# An antibody Fv against Paenibacillus host factor-I protein

The target was host factor-I protein from Paenibacillus, a member of the Hfq family of bacterial RNA chaperones. Its site combined a helical face with neighbouring strands and loops, mixing hydrophobic and polar side chains.

Target sequence: MKLIDRYNIYFLSLSKITVFLSNGRIVRGHIIQLHDDFLSIHDRTYGPIDIPFQSVVAVAPMSNLRKRTKKKRVVRTQAIPLSQA

The binder was an antibody Fv with heavy (HC) and light (LC) chains, each numbered sequentially.

Starting design: VH: DVQLQQSGAELVRPGASVKLSCKASGYDFNSAVIHWVKQTPVHGLEWIGAIIINTGFSAYSQKFKGKATKTADKSSSTAYMELRSLTSEDSAVYYCTIRDFEVFMFPYWGQGTLVTVSS VL: DIVMTQSPKSMSMSVGERVTLSCKASENVDDDLSWYQQKPEQSPKLLIYGASTRATGVPDRFTGSGSATDFTLTLSSVQAEDLADYYCGQGYGEPYTFGAGTKLELK

Co-folded model of the target and the binder:
């Protein structure tokens, strides 16, 4: 599955996600828009933040992980691999 | 003020198709995620699916895959839902609604479109 | 699919009575639970979101509570204008689902 398809799912569901950036910073929030070469995420502190797709190293769905009863015991595969972006 | 203006009532025959419209105003349509909900006395409120206006990405409840198709026209701020191969089971009121990121549910509803399928 | 079960199906009440409506989810929905009011010939109107937060313009007599699987909507003093159908809906997981509703009627 393409990474953009995963972003569309998170946006449609208003999932809270963690975005890991190439500069080592972490942004948490939910997607409020998707553009051709960047996403907009609502951060509690800064409001809307535009993140170039090329600056994203990994993405993890926070609320989806907590909503699952437990099926997922191994943690490494919960982040979306960005090598496909 | 956010308004979702839906198309008028439809009286159609079994086997036909119908295309419902939902025109948004007072909201940034290109940033919207438009949802569709069916209401009948027997089944109550049923989520059909959604379309992300900016990307065209669509999600459907499994029950409505193959029945409903969603499109949008950004220039007219209008979302569409086409229902195909109509049967009496498709007789319902159909709503469009917007899911808002601050409330995480449906604060804005259209007035509904009654579809009656009669043999 | 997450099944939302509302009770009672209907109730008759007098103005000023306290009423409590129940909504139970078949699995955990955290606080992603909303309540809607629908009057005859009208679309649903959002009353409560996040299980307990009133939407703008909703009178204080409406109180939502609960979490996870058990939720309630309480009207502390019912008014004539509250005559309607009431639905709960979950936004936790697709497909988003609604209860069958509770009809409030005047005696």
């Amino acid at each position: 599955m393409k990474l953009i398809d995963r972003y569309n799912i998170y946006f449609l569901s208003l999932s809270k996600i963690t975005v890991f950036l190439s500069n080592g910073r972490i942004v948490r929030g939910h997607i409020i828009q998707l553009h051709d070469d960047f996403l907009s995420i609502h951060d509690r502190t800064y409001g809307p933040i535009d993140i170039p797709f090329q600056s994203v190293v990994a993405v993890a769905p926070m609320s989806n992980l907590r909503k699952r009863t437990k099926k997922k015991r191994v943690v490494r595969t919960q982040a979306i691999p960005l090598s496909q972006a | 003020d956010v308004q979702l203006q839906q198309s008028g009532a439809e009286l159609v025959r079994p086997g036909a198709s119908v295309k419902l419209s939902c025109k948004a105003s007072g909201y940034d349509f290109n940033s919207a995620v438009i949802h569709w909900v069916k209401q009948t006395p027997v089944h109550g409120l049923e989520w059909i699916g959604a379309i992300i206006i900016n990307t065209g990405f669509s999600a459907y409840s499994q029950k409505f895959k193959g029945k409903a198709t969603k499109t949008a026209d950004k220039s007219s701020s209008t979302a569409y839902m086409e229902l195909r191969s109509l049967t009496s089971e498709d007789s319902a009121v159909y709503y469009c609604t917007i899911r808002d990121f601050e409330v995480f549910m449906f604060p804005y509803w259209g007035q509904g479109t009654l579809v009656t399928v009669s043999s | 699919d997450i099944v939302m079960t509302q009770s009672p199906k209907s109730m008759s009440m007098s103005v000023g009575e306290r009423v409590t409506l129940s909504c139970k989810a078949s699995e955990n929905v955290d606080d992603d639970l909303s309540w809607y009011q629908q009057k005859p010939e009208q679309s649903p109107k959002l009353l409560i979101y996040g299980a307990s937060t009133r939407a703008t313009g909703v009178p204080d007599r409406f109180t939502g509570s609960g979490s996870a699987t058990d939720f309630t909507l309480t009207l502390s003093s019912v008014q004539a204008e509250d005559l309607a159908d009431y639905y709960c809906g979950q936004g936790y997981g697709e497909p988003y689902t609604f209860g069958a509703g509770t009809k409030l009627e005047l005696k």

The structures and binding effects described here, however reasonable they look, were all computed and never measured. Each round modified the baseline, the best design up to that point, and was compared with it.

## The HC loops along the helix and strands

Round 1 combined HC Asn54Leu/Phe57Arg with LC Tyr96His, and computed binding went down sharply. HC Asn54 had hydrogen-bonded to target Gln33 and the Leu34 backbone, HC Phe57 had covered target Asn8, Ile9 and Leu12, and LC Tyr96 had only grazed the helix. The variant could not be placed reliably. Removing hydrogen-bonding groups and putting a charge on a hydrophobic patch were both plausible causes. The starting design remained the baseline.

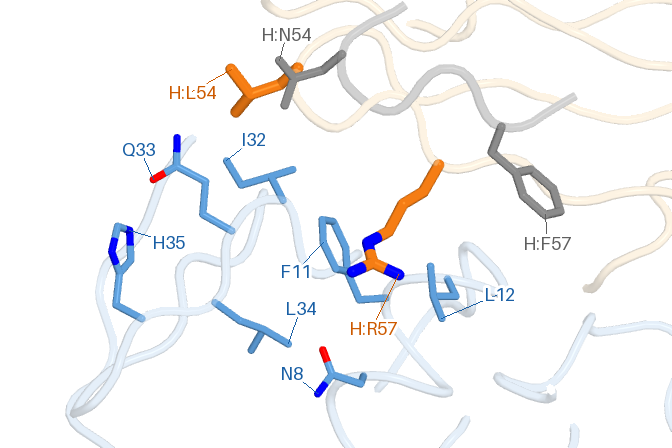
HC Phe57Arg/Asn54Leu near target Asn8, Leu12, Gln33 and Leu34, with old side chains gray, new ones orange and target residues blue. Dashes in these pictures mark polar contacts in a single prediction; the discussion ignores those that don't recur across predictions.

In round 2, HC Ser31Gly/Ala50Ser/Ile52Thr was predicted to be severely damaging and was discarded. HC Ala50 and Ile52 had both rested on target Leu12, with Ile52 also reaching Asn8 and Phe11, while HC Ser31 made only glancing contact. No dependable model of the complex emerged. The new hydroxyl groups may have been poorly suited to this nonpolar surface, though their effects were not separated from that of glycine.

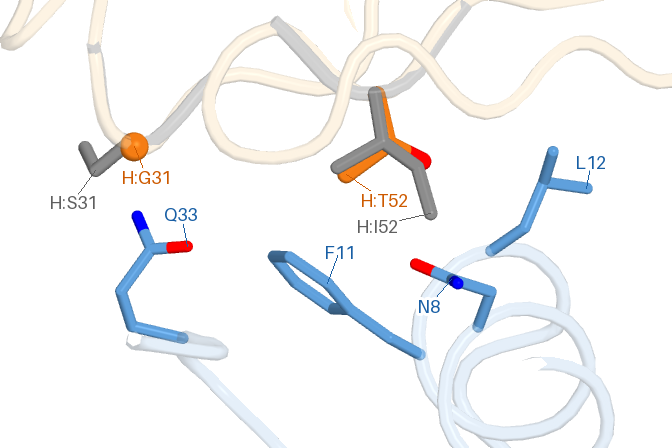
HC Ile52Thr/Ser31Gly overlaid on the earlier pose, with target Asn8, Phe11, Leu12 and Gln33.

Round 3 tried HC Ser31Ala/Val33Ile/Phe57Leu, and predicted affinity decreased steeply, leaving the baseline in place. The binding geometry became uncertain. Isoleucine could have crowded target Phe11, which HC Val33 had touched, and leucine may have covered the helix less well than the broad ring of HC Phe57.

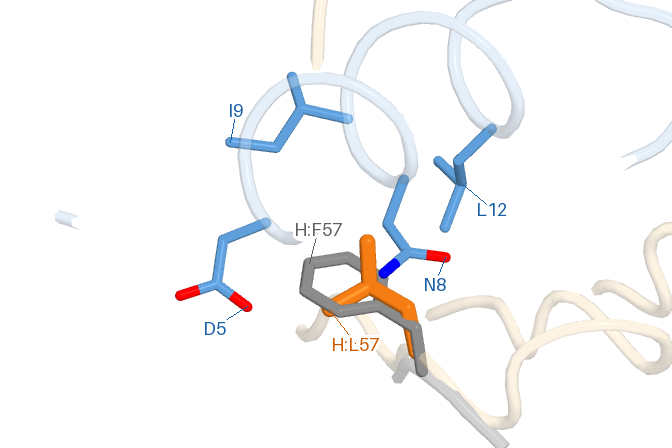
HC Phe57Leu overlaid on the earlier pose, with target Asp5, Asn8, Ile9 and Leu12.

With HC Ser31Ala/Phe57Leu/Phe104Trp in round 4, computed binding went down heavily, and the set was dropped. HC Phe104, in CDR-H3, had lain against target Leu14 and His30, but where tryptophan would sit was unresolved. All three variants lacking HC Phe57 had fared badly, which suggested that its ring mattered, although it was never replaced alone.

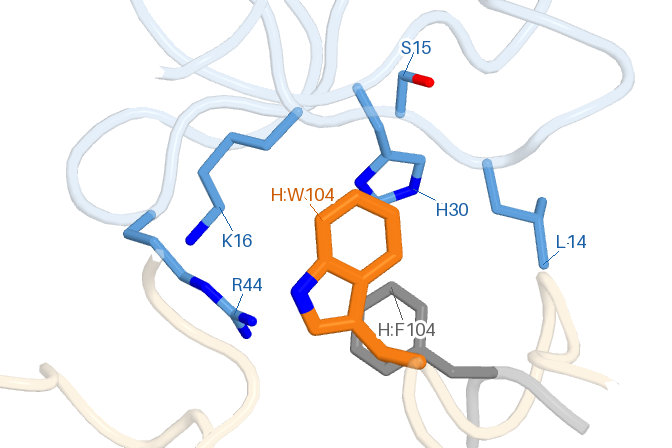
HC Phe104Trp near target Leu14, Ser15, Lys16, His30 and Arg44.

Round 5 introduced HC Asn54Tyr/Thr55Asn/Met105Glu, which was predicted to be tolerated, with no clear gain to justify a new baseline. In a shifted pose, HC Tyr54 gave up the asparagine's hydrogen bonds, lay against target Leu34 and His35, and bonded to Asp36. HC Asn55 kept threonine's hydrogen bond to target Asn8 but lost its packing on Asn8 and Leu34. HC Phe101 left target Leu14, and HC position 105 made no lasting contact in either form. Gains and losses may have cancelled.

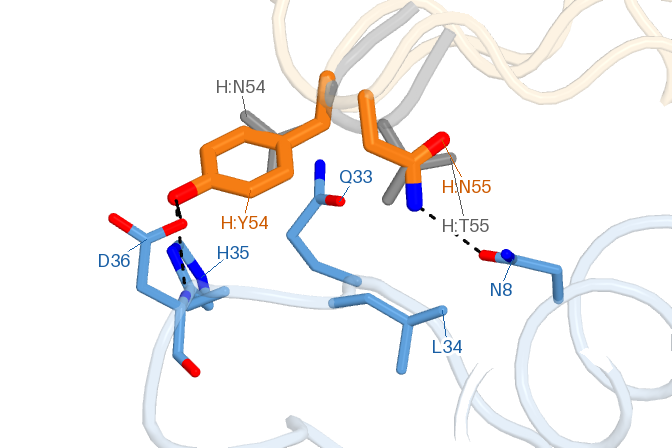
HC Asn54Tyr/Thr55Asn with target Asn8 and Gln33 to Asp36, the old binder overlaid on the new pose.

## CDR-H3 and the end of the helix

Round 6 made the single substitution HC Phe104Arg, and predicted affinity increased. Arginine gave up the ring's contact with target His30, but stayed against Leu14 and hydrogen-bonded to its backbone. HC Arg99 also gained a bond to the target Leu12 backbone. Carbonyl groups at the end of a helix often lack partners, and arginine probably suited this spot by offering a donor on a long stem that could still pack. This variant became the baseline.

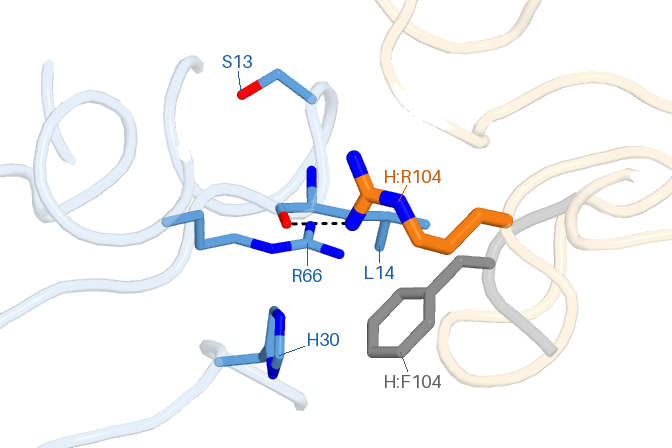
HC Phe104Arg near target Ser13, Leu14, His30 and Arg66.

HC Ala32Leu/Arg99Lys/Met105Glu, in round 7, was predicted to be damaging and was not kept. HC Lys99 still touched target Leu14 but lacked arginine's bond to the Leu12 backbone, while HC Val33 gained contact with Leu12. The shorter lysine may have reached the backbone less easily. HC positions 32 and 105 had no persistent target contacts, but could have altered loop shape.

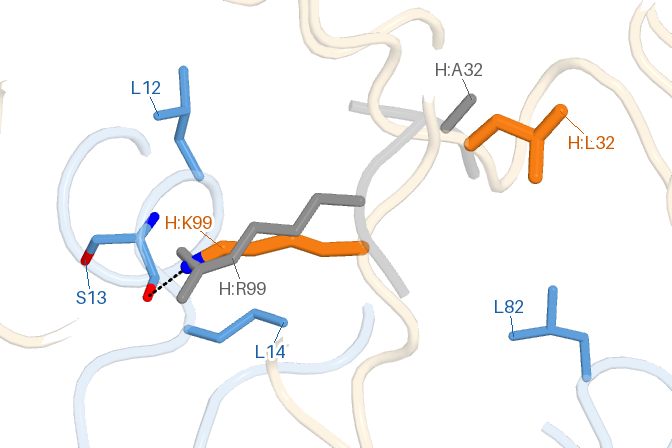
HC Arg99Lys/Ala32Leu near target Leu12, Ser13, Leu14 and Leu82.

Round 8 tested HC Arg99Tyr alone, and computed binding went down markedly. The packing on target Leu14 and bond to the Leu12 backbone gave way to a complex with no well-defined arrangement. A rigid ring presumably fitted poorly where a slender, flexible cation had lain. HC Arg99 stayed.

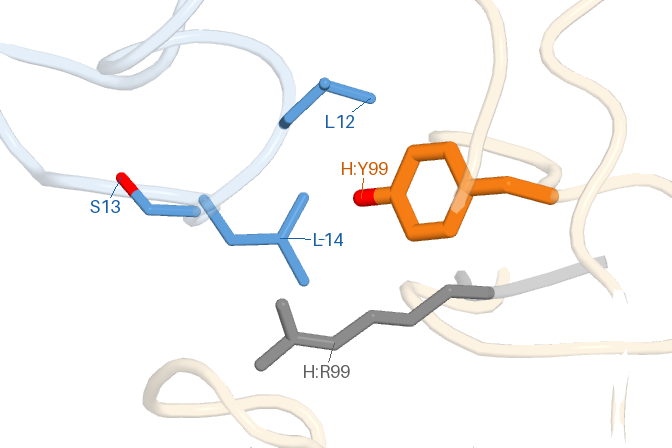
HC Arg99Tyr near target Leu12, Ser13 and Leu14.

## The polar rim and CDR-L3

In round 9, HC Ser31Asn/Asn54Tyr/Ser58Asn was predicted to be advantageous. Where serine had merely brushed the target, HC Asn31 leaned on target Gln33 and hydrogen-bonded to His35. HC Tyr54 exchanged asparagine's contacts with target Gln33 and the Leu34 backbone for packing along Leu34, His35 and Asp36, with a hydrogen bond to Asp36. HC position 58 stayed out of steady contact. The longer polar side chains seemed to engage more of this rim, though individual credit could not be assigned. All three entered the baseline.

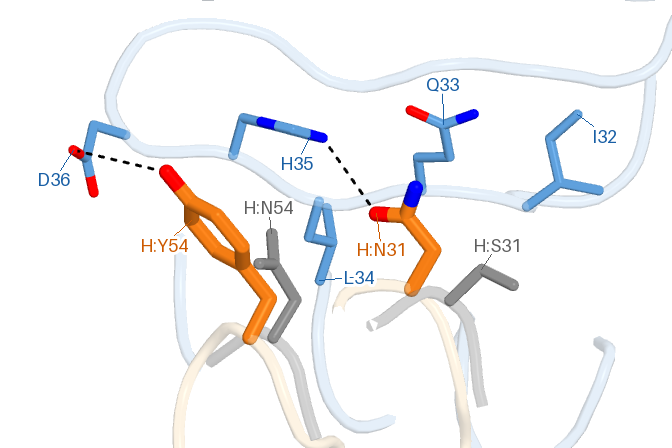
HC Asn54Tyr/Ser31Asn beside target Ile32, Gln33, Leu34, His35 and Asp36.

Round 10 brought LC Pro95Thr, and predicted affinity decreased, so proline was retained. Neither residue held a contact with the target, yet the pose moved. HC Asn31 lost its bond to target His35, while new hydrogen bonds linked HC Arg99, HC Phe101 and LC Tyr96 to target Ser13, His30 and Leu12, respectively. These contacts did not readily explain the decline. Proline may have been holding CDR-L3 in a useful shape.

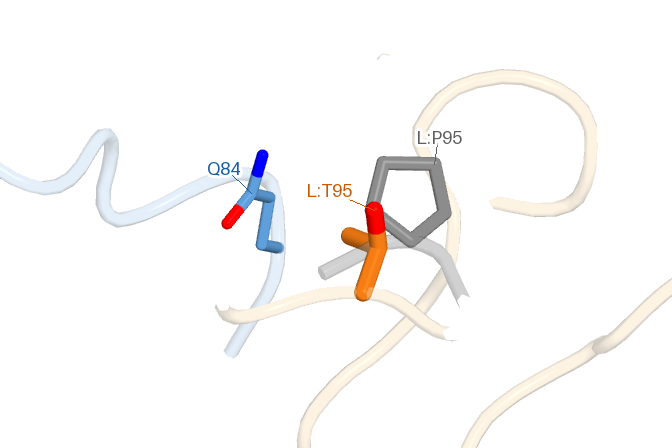
LC Pro95Thr and target Gln84, with the old binder overlaid on the new pose.

## CDR-H2 against the helical face

With HC Ile52Val in round 11, computed binding went up. Valine, one carbon smaller, kept the packing on target Phe11 and Leu12 and released Asn8. HC Val33 now reached Leu12 as well, while HC Arg99 lost its bond to that residue's backbone. The trimmed side chain may have let the hydrophobic surfaces settle together more closely. HC Val52 was carried into the baseline.

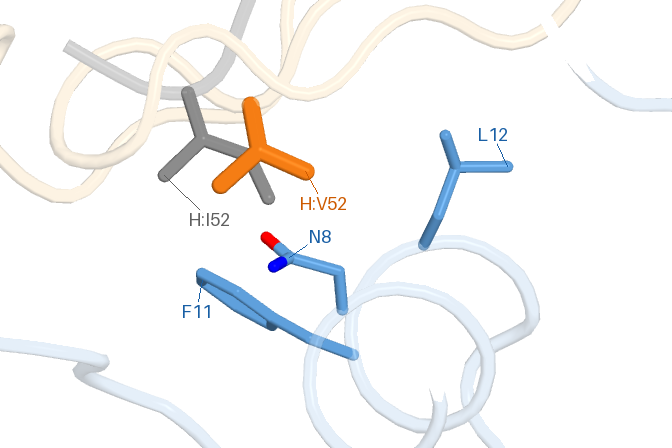
HC Ile52Val near target Asn8, Phe11 and Leu12.

Round 12 examined HC Thr55Asn by itself, and it was predicted to be highly damaging. The hydrogen bond to target Asn8 survived, but the packing on Asn8 and Leu34 disappeared, suggesting that threonine's branched shape and methyl group mattered. The same substitution had been tolerated in round 5, where the accompanying changes or the different pose may have masked its cost. Threonine stayed.

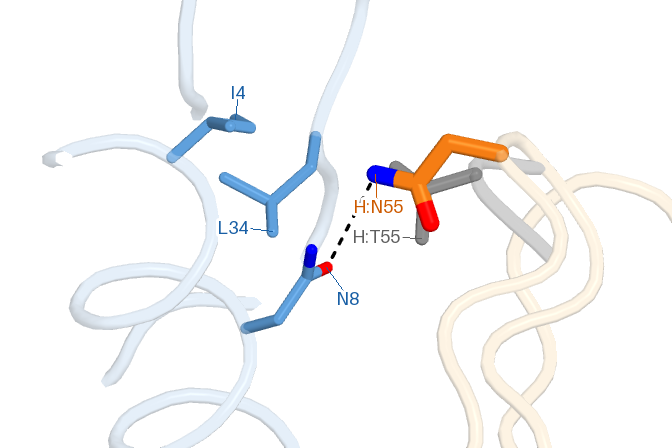
HC Thr55Asn near target Ile4, Asn8 and Leu34.

In round 13, HC Val52Tyr brought a large decrease in predicted affinity and was set aside. Valine had nestled against target Phe11 and Leu12, whereas the tyrosine variant found no convincing placement. A space that seemed to prefer valine to isoleucine probably had no room for an aromatic ring.

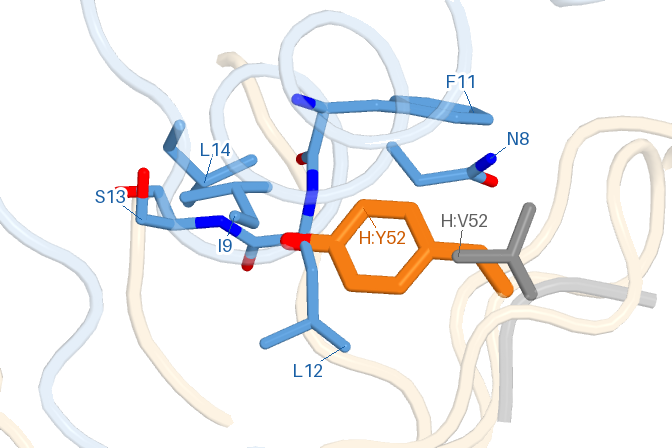
HC Val52Tyr overlaid on the earlier pose, with target Asn8, Ile9 and Phe11 to Leu14.

## The strand surface and CDR-L2

Round 14 made HC Phe101Asn, and computed binding stayed about level. The ring had spanned target Leu14, His30, Ile32 and His42. In a shifted pose, asparagine instead touched Phe11 and bonded to the Ile32 backbone, and HC Arg99 and Arg104 gained bonds to the target backbone from Phe11 to Ser13. Meanwhile HC Val33 and Ala50 left target Leu12, and HC Tyr54 left Leu34. Polar contacts apparently made up for lost packing, and the baseline kept phenylalanine.

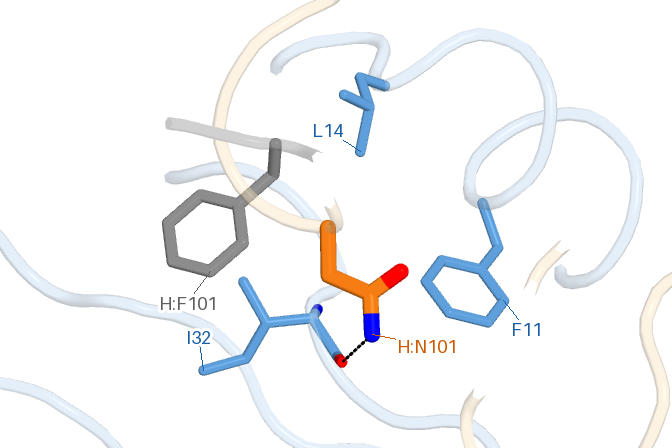
HC Phe101Asn with target Phe11, Leu14 and Ile32, the old binder overlaid on the new pose.

LC Thr53Asn, in round 15, was predicted to be tolerated, with essentially no effect, and was not adopted. Neither side chain engaged the target from this CDR-L2 position, so exchanging one small polar residue for another probably had little to disturb.

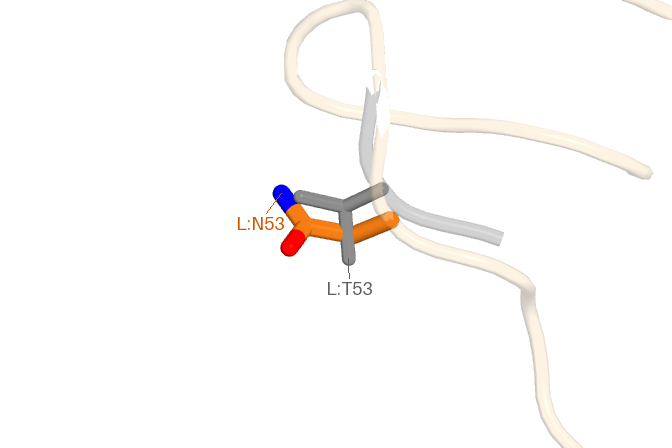
LC Thr53Asn, with no target residue near enough to be drawn.

## Around target Phe11 and Leu12

Round 16 combined HC Asn31Leu/Val33Trp/Asn58Tyr, and computed binding went down drastically. The model no longer settled on a credible complex. Leucine could not supply the hydrogen bonds of HC Asn31 to target Gln33 and His35, and tryptophan may have overfilled the place of HC Val33 against target Phe11 and Leu12. HC Asn58 had lain outside the contact surface. The causes could not be separated, and the baseline stood.

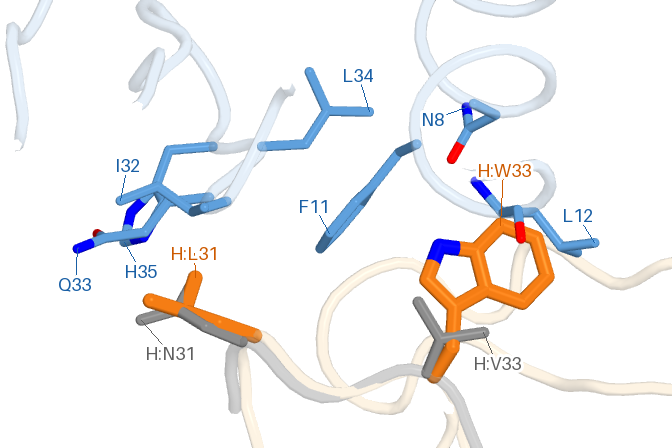
HC Asn31Leu/Val33Trp overlaid on the earlier pose, with target Asn8, Phe11, Leu12 and Ile32 to His35.

In round 17, HC Val52Ala decreased predicted affinity and was not retained. Alanine still touched target Phe11 but fell short of Leu12. HC Ala59 also lost Leu12 and HC Tyr54 lost target Leu34, although HC Arg99 regained its bond to the Leu12 backbone. Alanine likely underfilled the space, leaving valine as the best fit among the residues tried.

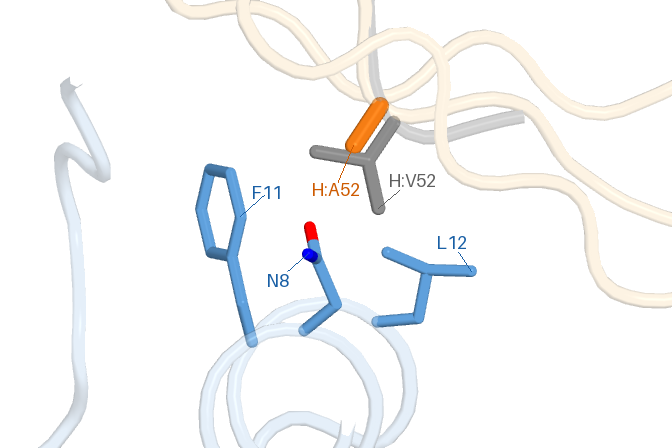
HC Val52Ala near target Asn8, Phe11 and Leu12.

## The interface as a whole

The best design was that of round 11, carrying HC Ser31Asn/Ile52Val/Asn54Tyr/Ser58Asn/Phe104Arg and an unchanged LC. Its predicted affinity was far above that of the start, and its interface was modelled with moderate confidence.

Final design: VH: DVQLQQSGAELVRPGASVKLSCKASGYDFNNAVIHWVKQTPVHGLEWIGAIVIYTGFNAYSQKFKGKATKTADKSSSTAYMELRSLTSEDSAVYYCTIRDFEVRMFPYWGQGTLVTVSS VL: DIVMTQSPKSMSMSVGERVTLSCKASENVDDDLSWYQQKPEQSPKLLIYGASTRATGVPDRFTGSGSATDFTLTLSSVQAEDLADYYCGQGYGEPYTFGAGTKLELK

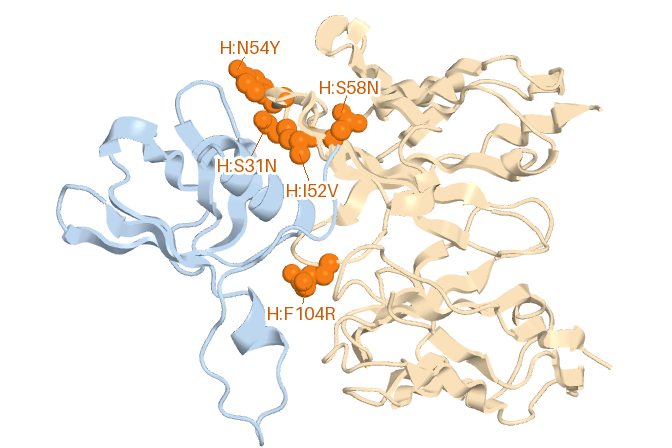
The final complex, with the target pale blue, the binder pale orange and the side chains that differ from the start as orange spheres.

The predictions favored a compact hydrophobic centre over target Phe11 and Leu12, built from HC Val33, Ala50, Val52 and Ala59 and flanked by the ring of Phe57. HC position 52 called for a small branched side chain, and position 55 for threonine, which both bonded and packed at target Asn8. At the end of the helix, the models preferred arginine at HC 99 and 104, the latter bonding to the target Leu14 backbone. Along the rim from target Gln33 to Asp36, they favored the polar reach of HC Asn31 and Tyr54, introduced together. HC position 101 accepted either phenylalanine or asparagine.

The computed results argued against adding bulk or polarity to the hydrophobic centre, shrinking HC Val52, placing a ring at HC 99 and replacing LC Pro95. Extra hydrogen bonds did not reliably raise predicted affinity, and were best accompanied by intact packing on target Leu12 and Leu34.